Designing a nanobody against a bacterial WYL domain-containing protein

Target sequence: MLKKVKDAALSKGAKVAINAYIKEYGKMLKLNLDSEKKSITMEVLLEGEKEPLAVHVERYELTKENGKHFLKIYGIHTSRAWINTVAASYLEGKSFEIPEEYAKMLKVIV

Starting nanobody, numbered sequentially along the chain: QVQLVESGGGLVQPGGSLRLSCAASGFTLSDKFTSWVRQAPGEGFEWVSSIFNLGITVDGDSAKGRFTTSRDDAKNTLYLQMSNLQPEDTGVYYCATIRNDDDDLEIESWGQGTQVTVSS

This is the structural model for those sequences.
């Protein structure tokens, strides 16, 4: 029961954090996070596309720097091979700031 | 001194609606991570939804599209608006405060529960 609460809360925070960086390129349709495996699955509808892009993140990390909280992602794979190279170069190891209201409320940042 | 009291349960037909209330005393709801959980007869507890201290809500699978959690800070009361109820929604509904302790979530306080029965 409580793992589902944690995963859903982290998923919502992660969705907001990542969506802030991708909003000009597309729309996040779904994000599911597994806090035990430290993995993320996403569906992103890229601007001008009809089919969602499936995205899998093999590992995420939650970090704290200067009082702010961040999500880092690693091992990015997508359902479209040409996008994998772009996504890996752009997003691999990138820090996504988690909005303060989510970090404060969830106490999820490490 | 912390107390949570659920109310608003009852008997309803399939497809019906109910609004549950959870009156809190001894603390301010807007300072807490608060959840609705339910227990069907003979089953374990199921997470329904949560509301965070700034009003952000997160829903479990059973609540998606049908239930809405809200909070009235002036009344220090949590609400669960349930619609399109089905027999599988039958159970005792509790509100609970949740504490995040070192990467682990724990239930801090429970109410006594309110019975919801969905039957023809």
């Amino acid at each position: 029961m409580l793992k589902k609460v944690k995963d859903a809360a982290l998923s919502k925070g992660a969705k907001v954090a990542i969506n802030a960086y991708i909003k000009e390129y597309g729309k996040m349709l779904k994000l599911n996070l597994d806090s035990e495996k430290k993995s993320i699955t996403m569906e992103v509808l890229l601007e001008g596309e009809k089919e969602p892009l499936a995205v899998h993140v093999e590992r995420y990390e939650l970090t704290k720097e200067n009082g702010k909280h961040f999500l880092k992602i690693y091992g990015i794979h997508t359902s479209r091979a040409w996008i994998n190279t772009v996504a890996a170069s752009y997003l691999e190891g990138k820090s996504f700031e988690i909005p303060e209201e989510y970090a404060k409320m969830l106490k999820v940042i490490v | 001194q912390v107390q949570l009291v659920e109310s608003g349960g009852g008997l309803v037909q399939p497809g019906g609606s109910l609004r549950l209330s959870c009156a809190a005393s001894g603390f301010t709801l807007s300072d807490k991570f608060t959840s609705w959980v339910r227990q069907a007869p003979g089953e374990g507890f199921e997470w329904v939804s949560s509301i965070f201290n700034l009003g952000i809500t997160v829903d479990g699978d059973s609540a998606k599209g049908r239930f809405t959690t809200s909070r009235d800070d002036a009344k220090n009361t949590l609400y669960l608006q349930m619609s399109n109820l089905q027999p599988e929604d039958t159970g005792v509904y509790y509100c609970a405060t949740i504490r995040n302790d070192d990467d682990d979530l724990e239930i801090e306080s429970w109410g006594q529960g309110t019975q919801v029965t969905v039957s023809s």

Every structure and outcome here comes from computer prediction, and nothing was measured in a laboratory.

Trial 1. The substitution N100D changes the binder's Asn100, a CDR3 residue that only grazes the target's Val108. The variant comes out behind the starting design in the prediction, so the starting design remains the template. No reliable binding mode emerges. Since Asp is nearly the same size as Asn, the likely problem is the added negative charge, close to the end of the target chain.

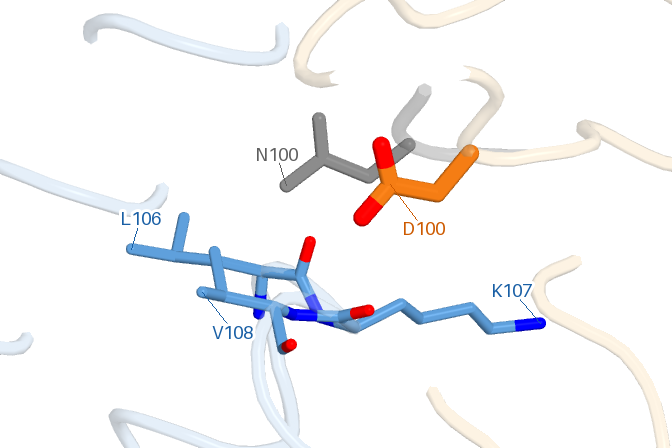
N100D beside the target's Leu106, Lys107 and Val108, with the old side chain in gray, the new one in orange and target residues in blue. These views use one predicted model apiece and draw its polar contacts as dashes; the description keeps to bonds found in a majority of the models.

Trial 2. F52R+L54M+L105Y+E106W alters CDR2 and CDR3 together. In the template, Phe52 rests on the target's Ala9 and Met105, and Leu105 on its Leu2, Val5 and Lys6, while Leu54 and Glu106 brush its Glu101 and Leu2, respectively. Binding is predicted to weaken, and the nanobody's placement becomes uncertain. Putting charged Arg on a nonpolar patch is a plausible cause, though any of the substitutions could contribute.

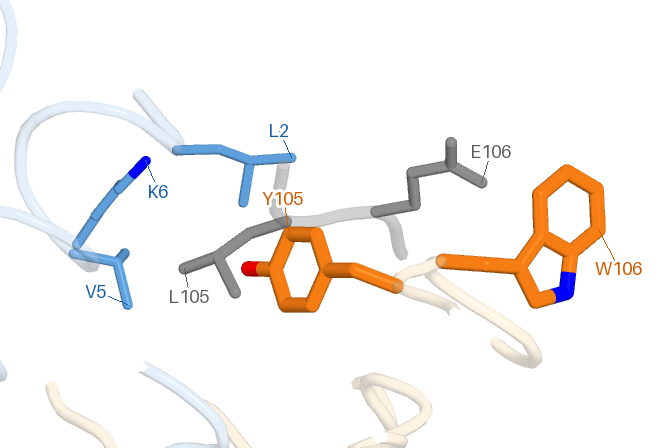
L105Y and E106W near the target's Leu2, Val5 and Lys6, with the variant overlaid on the template's pose.

Trial 3. F33E+F52K+N53S+D103N replaces Phe52 along with Phe33 of CDR1, which lies against the target's Val5. Asn53 has no steady partner, and Asp103 forms a backbone hydrogen bond with the target's Lys6. This variant is predicted to bind more weakly, with no dependable pose. Exchanging both aromatic rings for charged groups probably removes useful hydrophobic contact, but the individual effects cannot be separated.

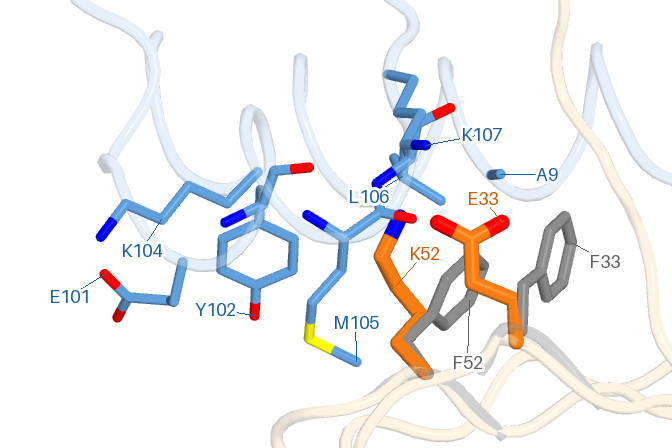
F52K and F33E, overlaid on the template's pose, with target residues including Ala9, Glu101 and Met105.

Trial 4. In G55F+T57D+I98P+D103K, the binder's Thr57 and Asp103 start with backbone hydrogen bonds to the target's Lys12 and Lys6, respectively. Ile98 skims the target's Leu2, and Gly55 makes no lasting contact. The prediction puts the variant behind the template and leaves its position unresolved. Removing a glycine and adding a proline both restrict the backbone, so distorted loops are one possible explanation.

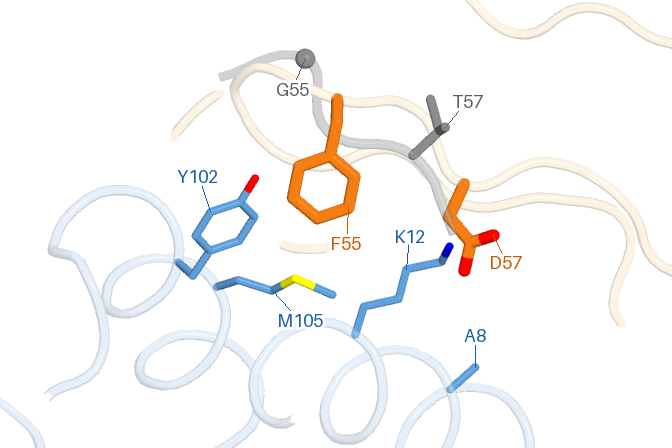
G55F and T57D with the target's Ala8, Lys12, Tyr102 and Met105.

Trial 5. N53S+I56L+N100T+I107S includes the binder's Ile56, which nestles among the target's Lys12, Glu101, Tyr102 and Met105, and Ile107, which meets its Leu2. Asn53 and Asn100 make little or no contact. Predicted binding is about unchanged, and the template is kept.

The pose shifts, however. Leu56 only grazes the target's Gly13, Ser53 its Glu101 and Lys104, and Thr100 its Val108, while Ser107 has no steady partner. The binder's Trp47 trades Met1 and Lys4 for Ala9, Phe33 gains Lys6 and Ala9, and Thr57 loses its hydrogen bond. Gains and losses seem to cancel.

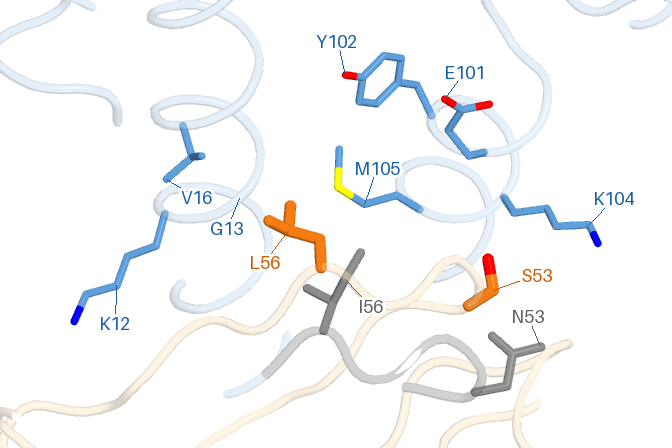
I56L and N53S among target residues including Lys12, Gly13, Glu101 and Lys104.

Trial 6. N100L puts a hydrophobic side chain in place of the binder's Asn100, at the edge of the target's Val108. The substitution is predicted to weaken binding, and no convincing complex is modelled. Despite the valine nearby, extra nonpolar bulk is evidently not enough, perhaps because this site calls for a hydrogen-bond donor.

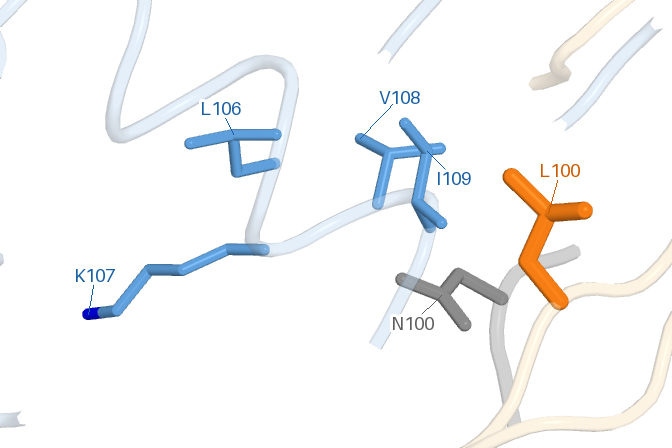
N100L next to the target's Leu106, Lys107, Val108 and Ile109.

Trial 7. N100K gives the same lightly engaged Asn100 a long, positively charged replacement. The variant is predicted to bind more tightly and becomes the template. Lys100 lies along the target's Ile109 and Val110 and hydrogen-bonds to the backbone of Val110. This apparently outweighs the loss of Asp103's bond and Leu105's contact with the target's Lys6, and of Ile107's packing on its Leu2. Reach and a positive donor group would explain why Lys helps where Asp and Leu do not, and why the variant with the short Thr shows no gain.

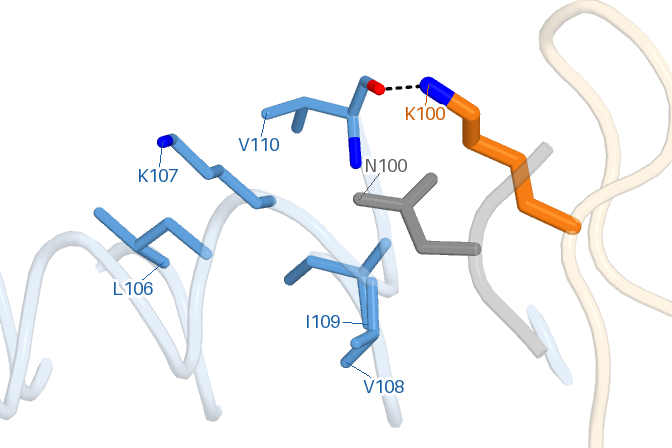
N100K with the target's Leu106 through Val110.

Trial 8. F52Q changes the binder's Phe52 alone, whose ring now covers the target's Ala9, Met105, Val108 and Ile109. The result comes out far behind in the prediction, without a trustworthy pose. A flexible, polar Gln is probably a poor replacement for a broad ring on this hydrophobic surface. This supports the suspicion about Arg and Lys at the same position.

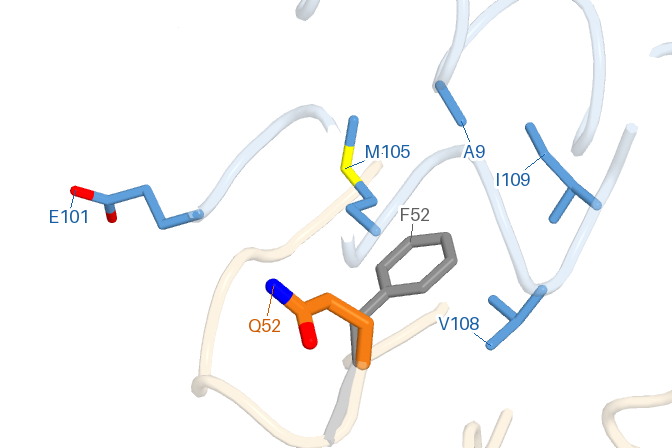
F52Q, overlaid on the template's pose, near the target's Ala9, Met105, Val108 and Ile109.

Trial 9. I56Y enlarges the CDR2 residue that sits among the target's Lys12, Glu101, Tyr102 and Met105. Weaker binding is predicted. Tyr56 keeps Lys12 and Met105 but loses Glu101 and Tyr102. Elsewhere, the binder's Phe33 gains the target's Ala9, and Asp103 and Leu105 recover Lys6, without making up the difference. The compact, branched Ile seems to fit this site better than a long aromatic group.

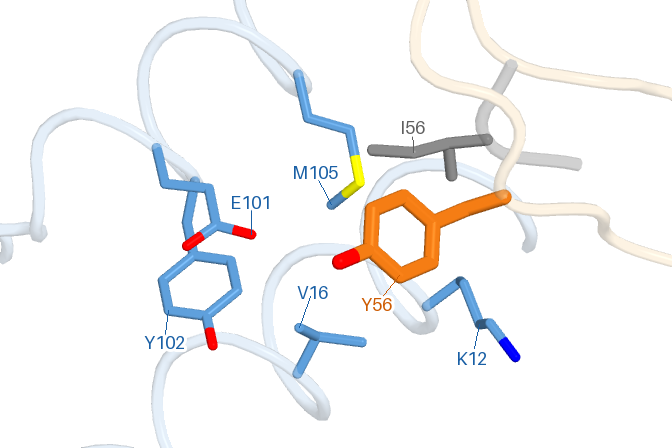
I56Y with the target's Lys12, Val16, Glu101, Tyr102 and Met105.

Trial 10. E106T removes a negative charge from a CDR3 position in only faint contact with the target's Leu2. The prediction puts the variant about level with the template, which stays. Thr106 touches Leu2 just as lightly, suggesting that this side chain contributes little.

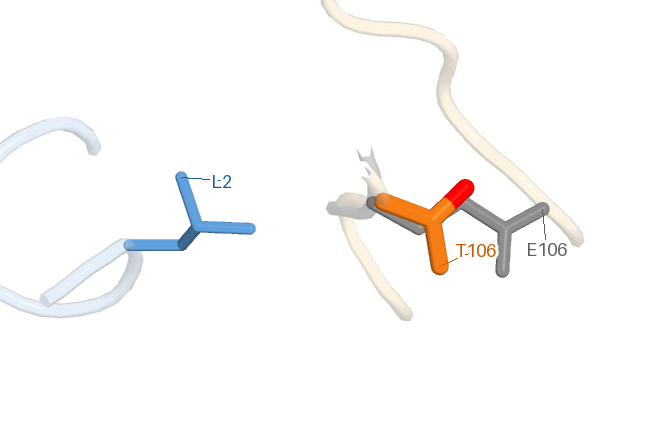
E106T beside the target's Leu2.

Trial 11. S50V+L54I+I56V+L105Y reshapes several binder side chains. Ser50 skims the target's Val5, Leu54 leans on its Glu101 and Lys104, Ile56 occupies the site by Tyr102, and Leu105 meets Leu2 and Ile109. The variant is predicted to bind much more weakly, and its pose is unreliable. Shortening Ile56 or crowding the target with Tyr105 could be responsible. L105Y also appears in trial 2, but is never tested alone.

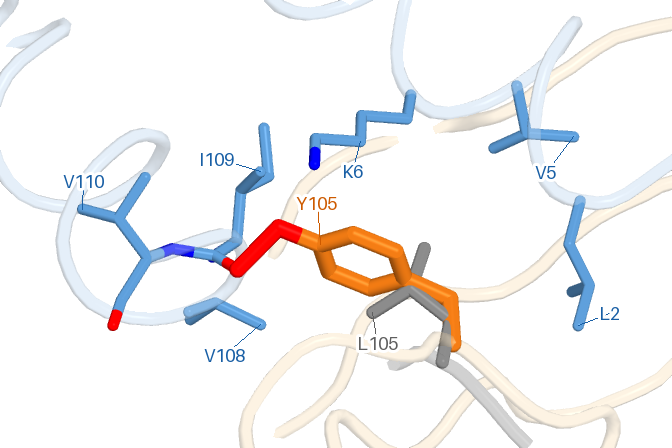
L105Y with target residues including Leu2, Val5, Lys6 and Ile109.

Trial 12. F52I offers an aliphatic side chain to the patch that the binder's Phe52 covers, formed by the target's Ala9, Met105, Val108 and Ile109. This is predicted to weaken binding greatly, and the model cannot place the nanobody with confidence. Hydrophobicity alone appears insufficient. Taken with F52Q, the result suggests that the size and flat shape of the ring matter.

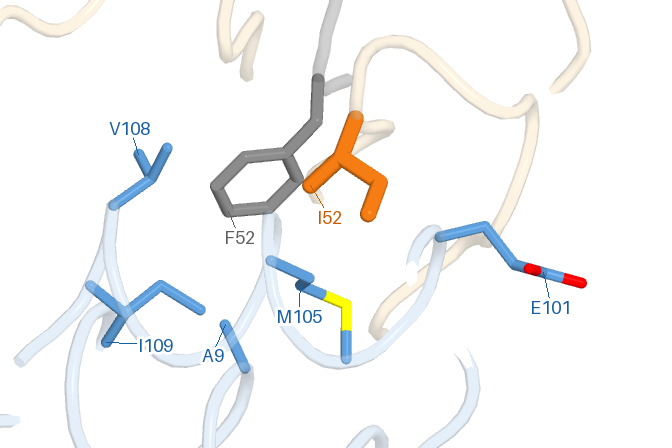
F52I facing the target's Ala9, Met105, Val108 and Ile109.

Trial 13. S50G+F52T+T57L+L105V replaces Phe52 on that same patch, together with Ser50 near the target's Val5, Thr57 bonded to its Lys12, and Leu105 against its Leu2 and Ile109. The combination falls far behind in the prediction, with no settled binding mode. Judging by the single substitutions at position 52, losing the ring could account for this, although the others may add to it.

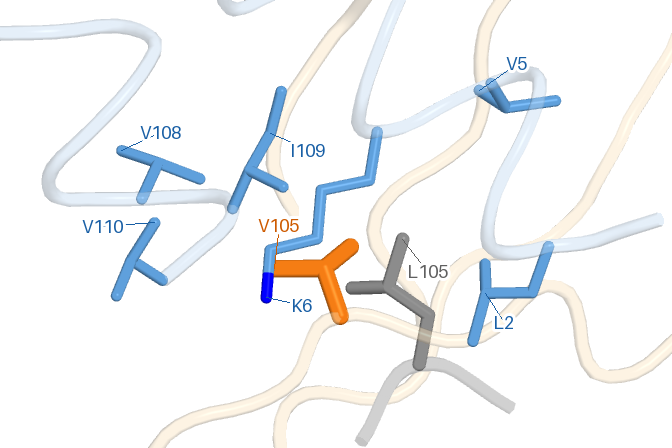
L105V with target residues including Leu2, Val5, Val108 and Ile109.

Trial 14. F33L trims the CDR1 ring that presses on the target's Val5, Val108 and Ile109. The variant comes out ahead in the prediction and is the new template. Leu33 retains only Val108, but the binder's Ile98 and Ile107 now pack against the target's Leu2. A smaller side chain that is still nonpolar may let CDR3 settle closer, so a residue can lose contacts of its own while the interface improves.

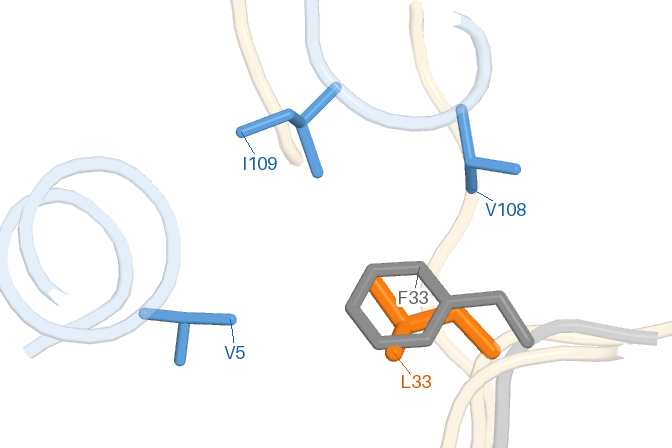
F33L with the target's Val5, Val108 and Ile109.

Trial 15. L54V+T57V+E106I+I107W changes both CDR2 and CDR3. The binder's Leu54 rests on the target's Lys104, Thr57 makes its backbone bond with Lys12, Glu106 brushes Leu2, and Ile107 packs on Leu2. The set is predicted to strengthen binding, and all of it is carried forward.

Val54 adds the target's Met105, and Trp107 spans Met1 and Leu2. Val57 keeps the backbone bond, which needs no side-chain hydroxyl, and Ile106 remains peripheral. Contact with the target's Val5 passes from Leu105 to Ile98. Broader hydrophobic coverage is the likely benefit, though no single substitution can be credited.

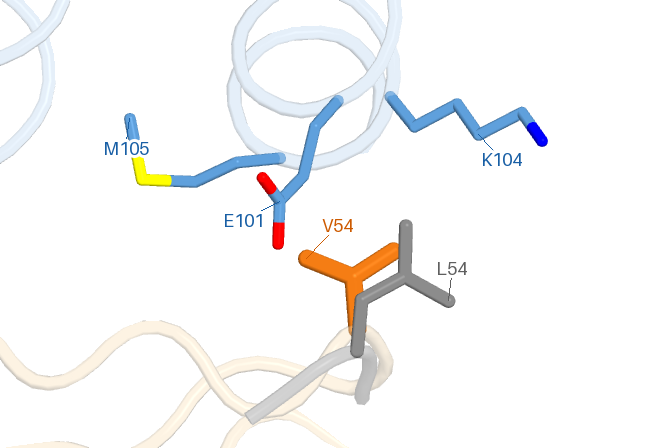
L54V with the target's Glu101, Lys104 and Met105.

Trial 16. V54H introduces a polar ring where the binder's Val54 meets the target's Lys104 and Met105. The variant is predicted to bind more weakly. Yet His54 keeps both partners, packs against the target's Glu101 and hydrogen-bonds to its backbone. The contacts do not explain the loss, although the cost of stripping water from the ring is one possibility.

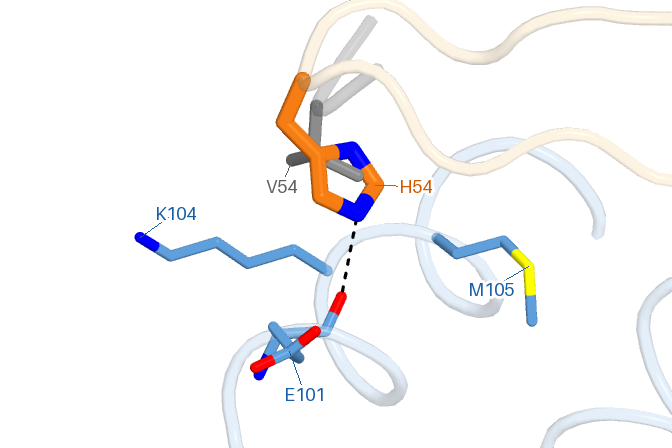
V54H with the target's Glu101, Lys104 and Met105.

Trial 17. D101N neutralizes the binder's Asp101, a CDR3 residue with no consistent target contact. Predicted binding is essentially the same, and the substitution is not kept. Asn101 also stays clear of the target, which probably explains why the charge matters so little.

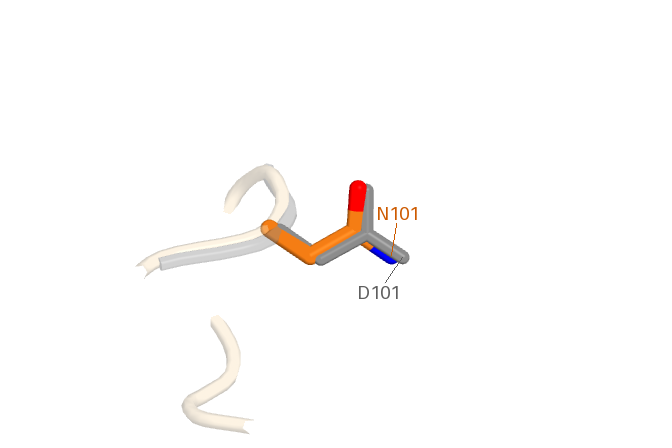
D101N, with no target residue close enough to be drawn.

Trial 18. D104T replaces another acidic CDR3 residue, Asp104, which likewise lacks a steady partner on the target. The variant comes out about even in the prediction, leaving the template in place. Thr104 makes no lasting contact either, as expected of a position outside the interface.

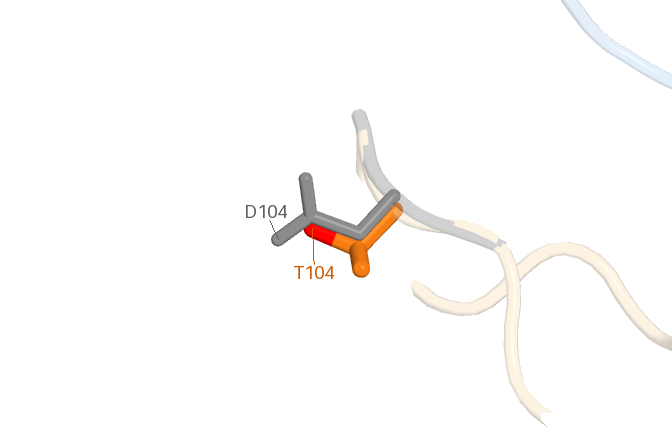
D104T, with no target residue near enough to appear.

The best design is the template from trial 15, which carries F33L+L54V+T57V+N100K+E106I+I107W. It comes out far ahead of the starting design in the prediction, and its interface is modelled with confidence.

Final sequence: QVQLVESGGGLVQPGGSLRLSCAASGFTLSDKLTSWVRQAPGEGFEWVSSIFNVGIVVDGDSAKGRFTTSRDDAKNTLYLQMSNLQPEDTGVYYCATIRKDDDDLIWESWGQGTQVTVSS

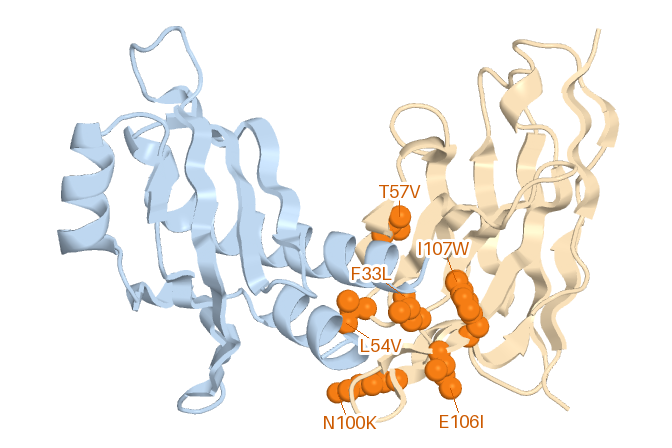
The whole final complex, with the target in pale blue, the binder in pale orange and the side chains that differ from the start as orange spheres.

The predictions favor a binder that covers the largely hydrophobic surface formed by the helices near the two ends of the target sequence. The clearest preference is for Phe at binder position 52, over the target's Ala9, Met105, Val108 and Ile109. Around it, they favor a branched Ile56 among the target's Lys12, Glu101, Tyr102 and Met105, a modest nonpolar Leu33 on Val108, and a small Val54 against Lys104 and Met105. Position 100 does best with Lys, long and positive, reaching the backbone of the target's Val110. That residue ends the sequence modelled, so the contact could differ if the natural chain continues.

The target's first helix and the Met1 before it are covered by the binder's framework residues Val37, Phe45 and Trp47, with Val58 from CDR2, none of which is varied here. Nonpolar Ile98, Leu105 and Trp107 gather around the target's Leu2, although Trp107, like Val54, is supported mainly as part of a combination. Position 57 supplies a backbone hydrogen bond to the target's Lys12 as either Thr or Val.

The predictions argue against replacing Phe52 with a polar or aliphatic residue, and against Tyr at binder position 56, His at 54, and Asp or Leu at 100. Binder positions 101, 104 and 106 appear tolerant of the substitutions tried, with little to gain from them.